Interviewer: Which surface of the target does this nanobody cover?

Designer: A mostly helical patch on a DUF86 domain-containing protein from Alphaproteobacteria, where aromatic and aliphatic side chains lie among acidic ones. All structures and binding changes here are computed predictions, with no laboratory measurement behind them.

Interviewer: The target's sequence is: MPPSMEDRPLDILRSTSRVLSLVERRSFDEFSQDEVRGMAAERYLERVCEAARKLPDELKQEATDIDWRKMTDFANRLRHAYHAIDVEIVWDIIHHHVPPLRSFAERRIGAANS

The starting nanobody is: QVQLVESGGGLVQAGGSLRLSCAASGFTLDGGSMRWYRQAPGKEREWVAAIFLSLGSTYYADSVKGRFTISRDNAKNTVYLQMNSLKPEDTAVYYCNVTKYISYGSRLQYWGQGTQVTVSA

In silico complex, binder last:
Amino acid sequence: MPPSMEDRPLDILRSTSRVLSLVERRSFDEFSQDEVRGMAAERYLERVCEAARKLPDELKQEATDIDWRKMTDFANRLRHAYHAIDVEIVWDIIHHHVPPLRSFAERRIGAANS
Amino acid sequence: QVQLVESGGGLVQAGGSLRLSCAASGFTLDGGSMRWYRQAPGKEREWVAAIFLSLGSTYYADSVKGRFTISRDNAKNTVYLQMNSLKPEDTAVYYCNVTKYISYGSRLQYWGQGTQVTVSA
């Protein structure tokens, strides 16, 4: 099926939810030592960034509480093969930028269903 | 060579305030974190607060949230720990730490010598 306007918010909701569950009830020190969990989180963050990049501009304009440039910059860091991503940056993105994006996706999907 | 010098410790009455400083030299501030730990006699060293250098985000242990504030001065390569509403249980040697992760499970840590904070009843 071709993607629709609602496919990107659903992708965002699923991927942000996955990322948040991977860090749930974990300290930064526990996260920083768990390579498998960290790499899984990075993989889901790639999906979040790609879905966010593909959002129509109209939807992005509705979400003034989201730092879209930060998400773009982070996406570029993740794709750059010869620069190690700092675990601290991954943690910061998860805890400061993912929750508002998940809330946006929830609101968008809730509006479409009403 | 990374060097960390703490200062600002001392004796203070309960309810008082102190400001700790940690001056760092010999590394590039393009990533990693600067952190405060403390160790009371007979106890294990515990984490207190951190500032992540790339984005400036701050994090605190539950026992100090709302009372302690970590901040930095990029020009001086220095972090501060403002400690308000001090309690006798805050008595400890406070250590500055720099941590930089190479990858998950692999990190470089550098420690200062510590500064004593004593809070009297």

Numbering runs sequentially along each chain. What happens in the opening round, with Y101V in the binder's CDR3?

Designer: It is predicted to boost binding greatly, and becomes the working design. Valine keeps tyrosine's packing against target F28, S32, V87 and E88, trading a hydrogen bond to S32 for a backbone one to E88. The smaller side chain may let the loop settle more comfortably.

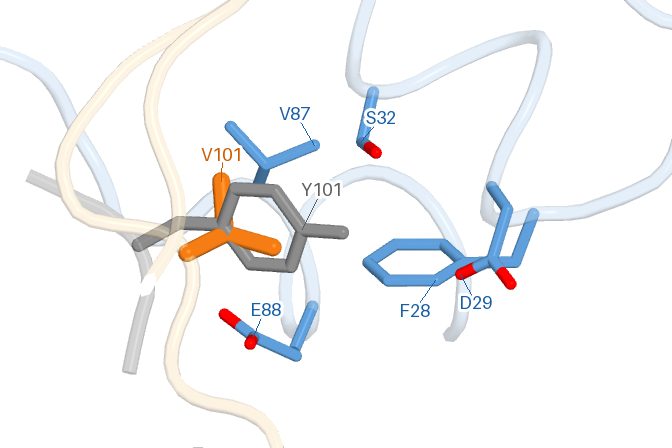
Y101V beside target F28, S32, V87 and E88, with the old side chain gray, the new one orange and target residues blue. Throughout, dashed lines are the polar contacts of just the one model drawn; some don't hold up in repeat predictions, and the text doesn't count them.

Interviewer: And S103Y, in the same loop?

Designer: Predicted binding holds level, so serine stays. It only grazes target S32, whereas tyrosine lies against E35 and hydrogen-bonds to it. Why that brings no benefit is unclear.

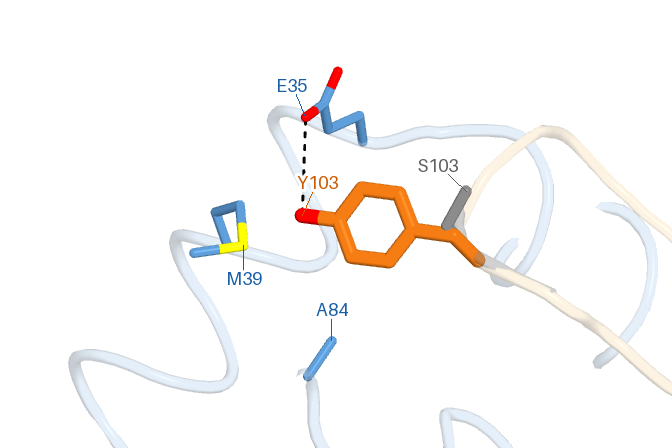
S103Y with target E35, M39 and A84.

Interviewer: What about R107K, further along CDR3?

Designer: Little change is expected, and arginine is retained. Its salt bridge to target D29 gives way to faint contact with D29 and Q33. Keeping a positive charge near the aspartate may be enough.

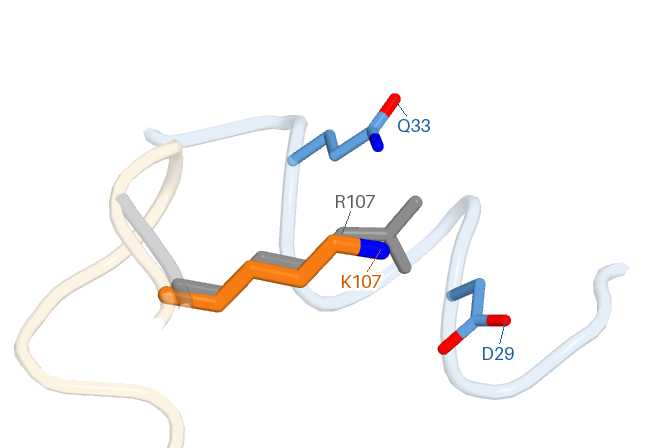
R107K near target D29 and Q33.

Interviewer: How does Y104F in CDR3 fare?

Designer: This mutation is predicted to diminish binding sharply. Tyrosine nestles among target residues including F31, E35, G38 and V87, hydrogen-bonding to E42. Phenylalanine rests on H83 and A84 instead, in a changed pose. Only the hydroxyl is removed, so it probably anchors the ring.

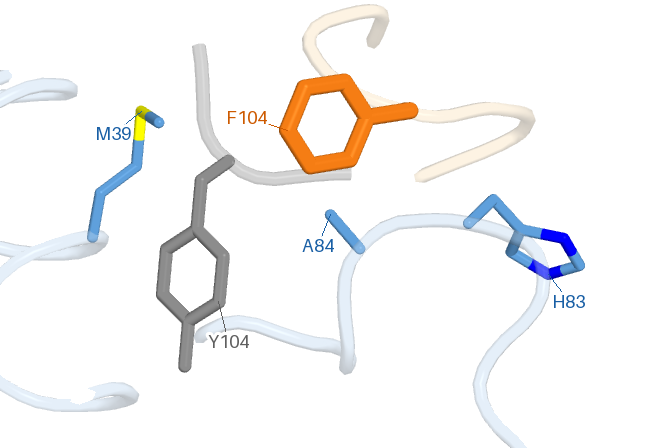
Y104F with target M39, H83 and A84, the earlier binder overlaid on the variant's pose.

Interviewer: Turning to CDR2, what does Y59Q do?

Designer: It should diminish binding greatly, according to the prediction. Tyrosine leans on target W91 and H96 and hydrogen-bonds to D92 and H96, while glutamine hardly reaches W91. A flexible polar chain seems a poor substitute for a flat ring here.

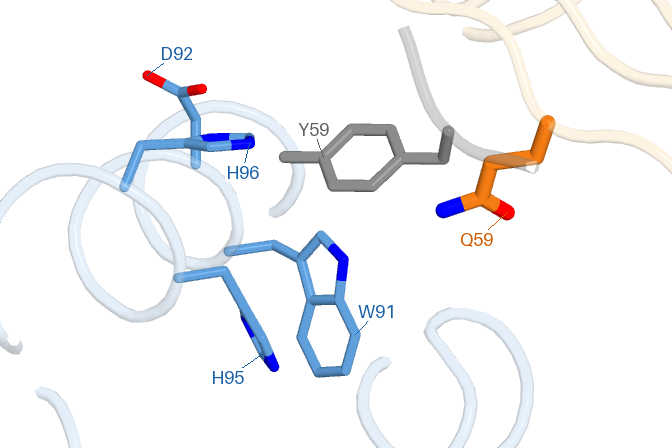
Y59Q beside target W91, D92, H95 and H96.

Interviewer: Suppose the binder takes R107W?

Designer: That is predicted to diminish binding. Tryptophan spreads over target D29, S32 and Q33 and hydrogen-bonds to S32, but the salt bridge to D29 is gone. Extra packing apparently cannot replace the charge.

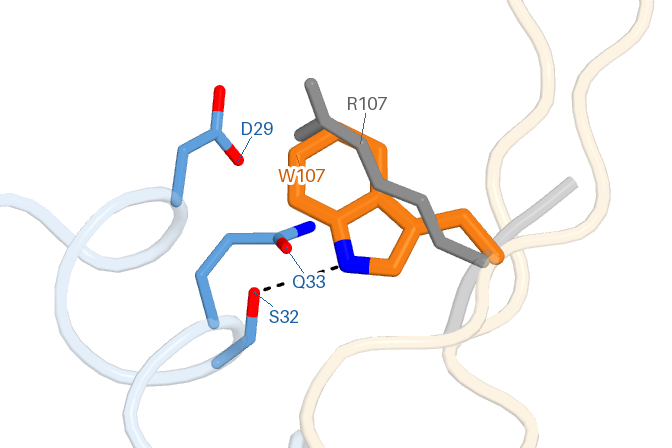
R107W with target D29, S32 and Q33.

Interviewer: And R107G?

Designer: Glycine is also expected to diminish binding. It makes no lasting contact in place of the salt bridge, and binder V101 comes away from target F28, S32 and V87. Lost charge and a looser loop could both contribute.

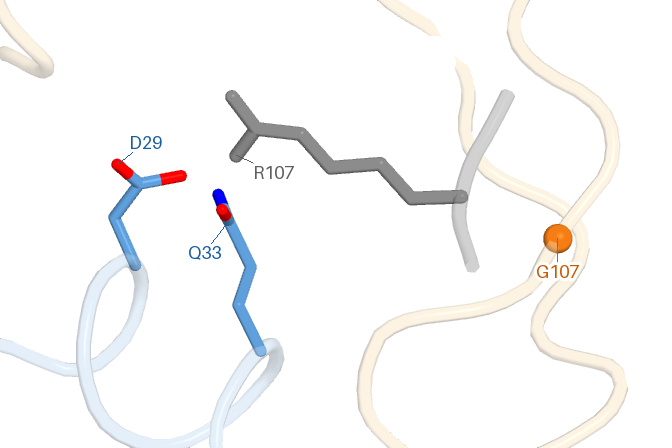
R107G near target D29 and Q33.

Interviewer: What comes of combining S54K in CDR2 with V101Y and R107Q?

Designer: Together they are predicted to diminish binding, so the working design still carries only Y101V. Binder S54 rests on target I89, whereas lysine sits near the similarly charged R77. The restored tyrosine keeps only valine's packing with target V87 and E88, and glutamine forfeits the D29 salt bridge. Binder G105 also loses its backbone bond to target S32. The blame cannot be assigned to one mutation.

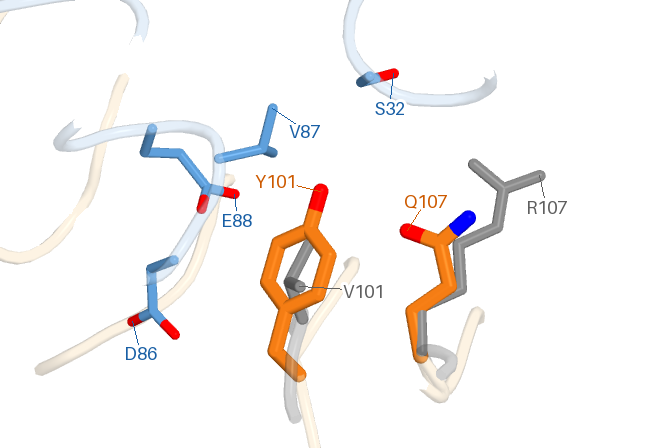
V101Y and R107Q with target S32, D86, V87 and E88, the earlier binder overlaid on the variant's pose.

Interviewer: How does the round with S57G in CDR2 go?

Designer: The mutation is predicted to boost binding and joins the working design. Serine hydrogen-bonds to target D92, and glycine does so through its backbone. Nearby, binder L55 gains packing with target K70 and I93, and binder Y59 with target H95. Glycine's small size and flexibility may let CDR2 lie closer.

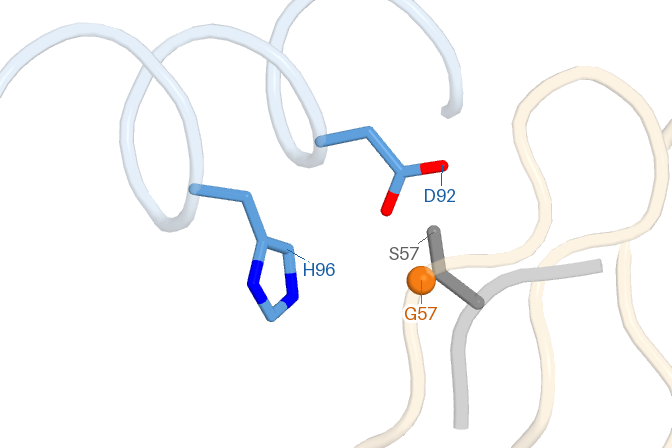
S57G beside target D92 and H96.

Interviewer: What about F52L, also in CDR2?

Designer: It is expected to diminish binding severely. Phenylalanine sits against target F28, E88, W91 and D92, but with leucine the binder cannot be placed reliably. The ring plausibly fills a space between the target's aromatics that leucine cannot.

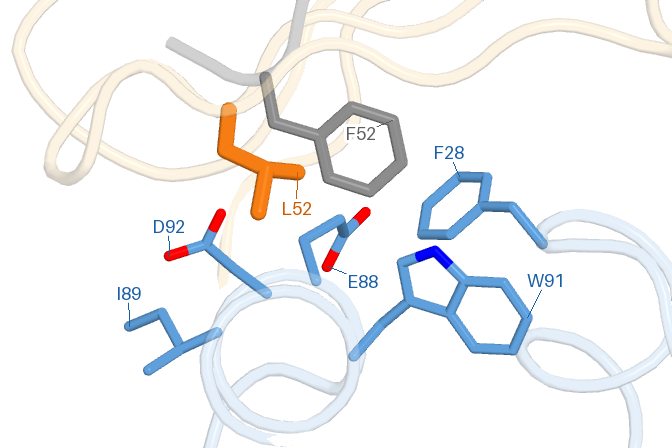
F52L among target F28, E88, I89, W91 and D92.

Interviewer: And T99V, S103Y and R107K together in CDR3?

Designer: The prediction is essentially unchanged, and none is kept. Valine, like threonine, merely brushes target E88. Tyrosine adds contacts with target E35 and A84, while lysine loses the D29 salt bridge. The effects could cancel or all be negligible.

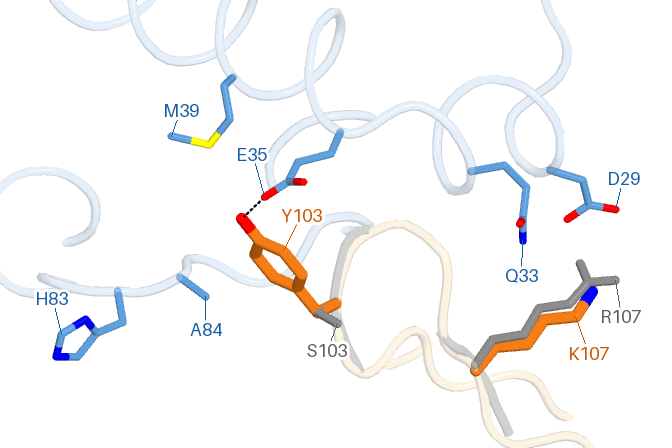
S103Y and R107K with target D29, Q33, E35 and A84.

Interviewer: Over in CDR1, what does G32D do?

Designer: It is predicted to diminish binding drastically. Glycine just skims target E88, and aspartate leaves no dependable binding arrangement. Crowding or repulsion from E88 would make sense, though neither is established.

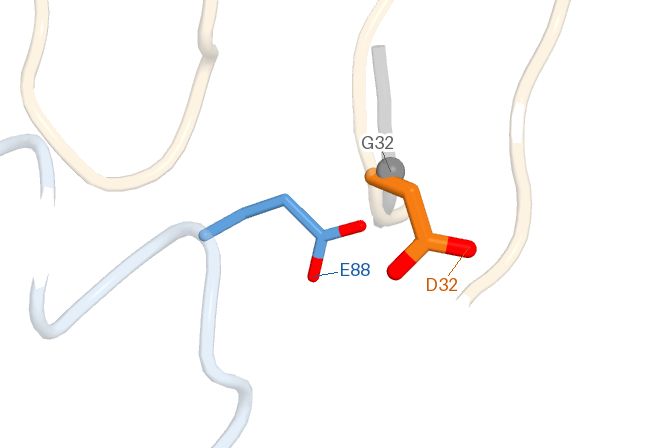
G32D near target E88, the variant overlaid on the earlier design's pose.

Interviewer: How about S103R?

Designer: Modelled binding stays about where it is, so the working design does too. Arginine, like serine, makes only glancing contact with target S32, and its charge finds no steady partner.

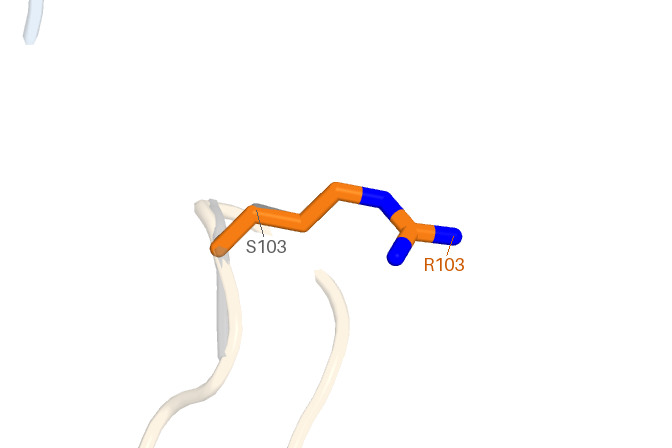
S103R on the binder, with no target residue near enough to be drawn.

Interviewer: What happens with Y59F, S103Y and L108Y at once?

Designer: This set is predicted to boost binding, and all three enter the working design. Phenylalanine keeps the ring against target W91, H95 and H96 while giving up hydrogen bonds to D92 and H96. Binder Y103 hydrogen-bonds to target E35 and lies against E35 and A84. Position 108, in the binder's CDR3, has no stable target contact before or after. S103Y alone is neutral in its earlier round and the other two never appear alone, so the source of the gain is unresolved.

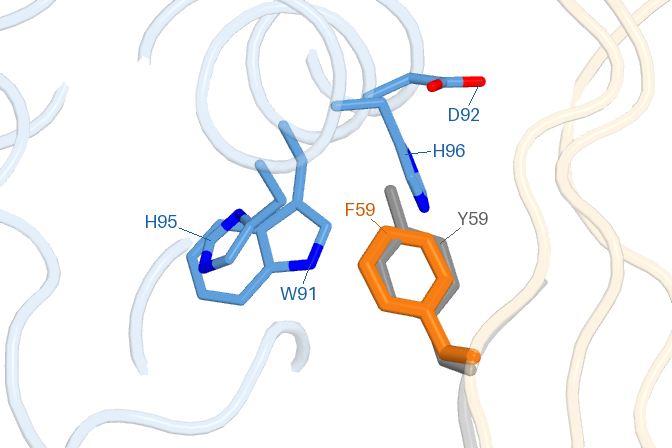
Y59F beside target W91, D92, H95 and H96.

Interviewer: And G105S in CDR3?

Designer: Adding that side chain is expected to diminish binding. Glycine's backbone hydrogen-bonds to the backbone of target S32, while serine only skirts S32 and Q33. Binder Y103 also lets go of target E35. The loop may need a shape that glycine adopts more easily.

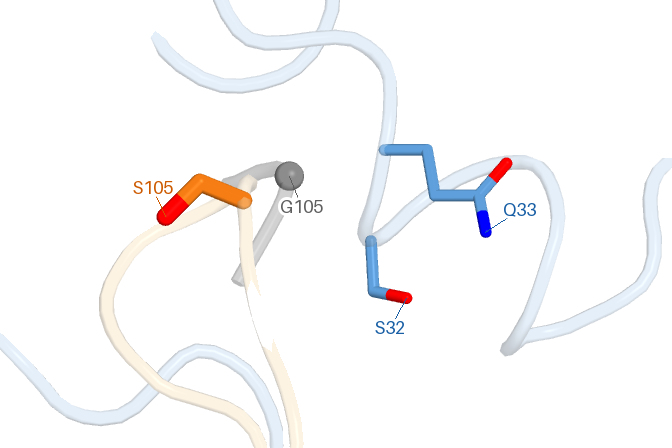
G105S near target S32 and Q33.

Interviewer: What does L55I do in CDR2?

Designer: The swap is predicted to diminish binding steeply. Leucine rests against target D92 and I93 and makes a backbone hydrogen bond to K70. Isoleucine contacts K70, I89 and D92, losing both that bond and I93. Branching closer to the backbone may shift how the loop sits.

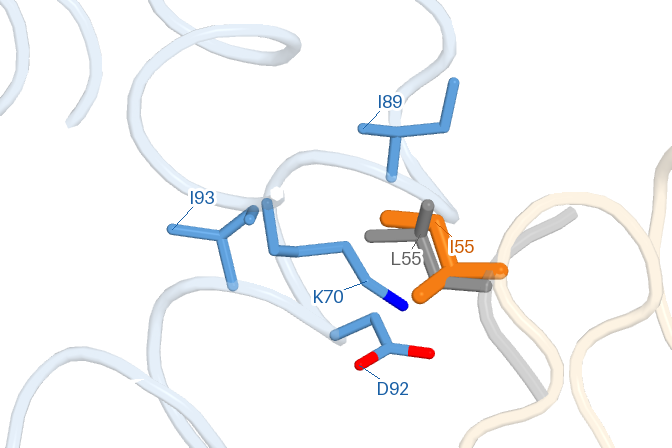
L55I among target K70, I89, D92 and I93.

Interviewer: Which design comes out best overall?

Designer: The one carrying S57G, Y59F, Y101V, S103Y and L108Y, which is predicted to bind far better than the start, with a confidently modelled interface.

Its sequence is: QVQLVESGGGLVQAGGSLRLSCAASGFTLDGGSMRWYRQAPGKEREWVAAIFLSLGGTFYADSVKGRFTISRDNAKNTVYLQMNSLKPEDTAVYYCNVTKVIYYGSRYQYWGQGTQVTVSA

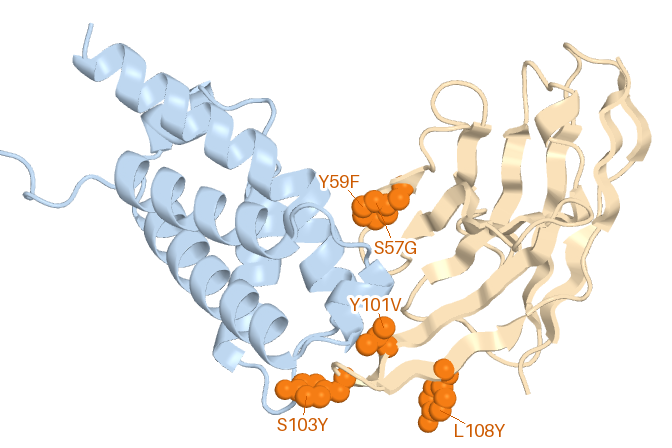
The whole final complex, with the target pale blue, the binder pale orange and side chains that differ from the start as orange spheres.

Interviewer: So what does this target want from a binder?

Designer: The predictions favor an interface carried by CDR2 and CDR3, with aromatic anchors: binder F52 against target F28 and W91, a ring at binder 59 against target W91 and H96, and binder Y104 with its hydroxyl reaching target E42. Around these, the binder does best with compact valine at 101, leucine at 55, glycines at 57 and 105 for close backbone contact, and a positive charge at 107 near target D29. Binder position 103 is tolerant.

They argue against removing those rings, neutralizing binder 107 or putting aspartate at binder 32. Even conservative swaps such as Y104F and L55I can be costly, and extra contacts alone do not guarantee better predicted binding.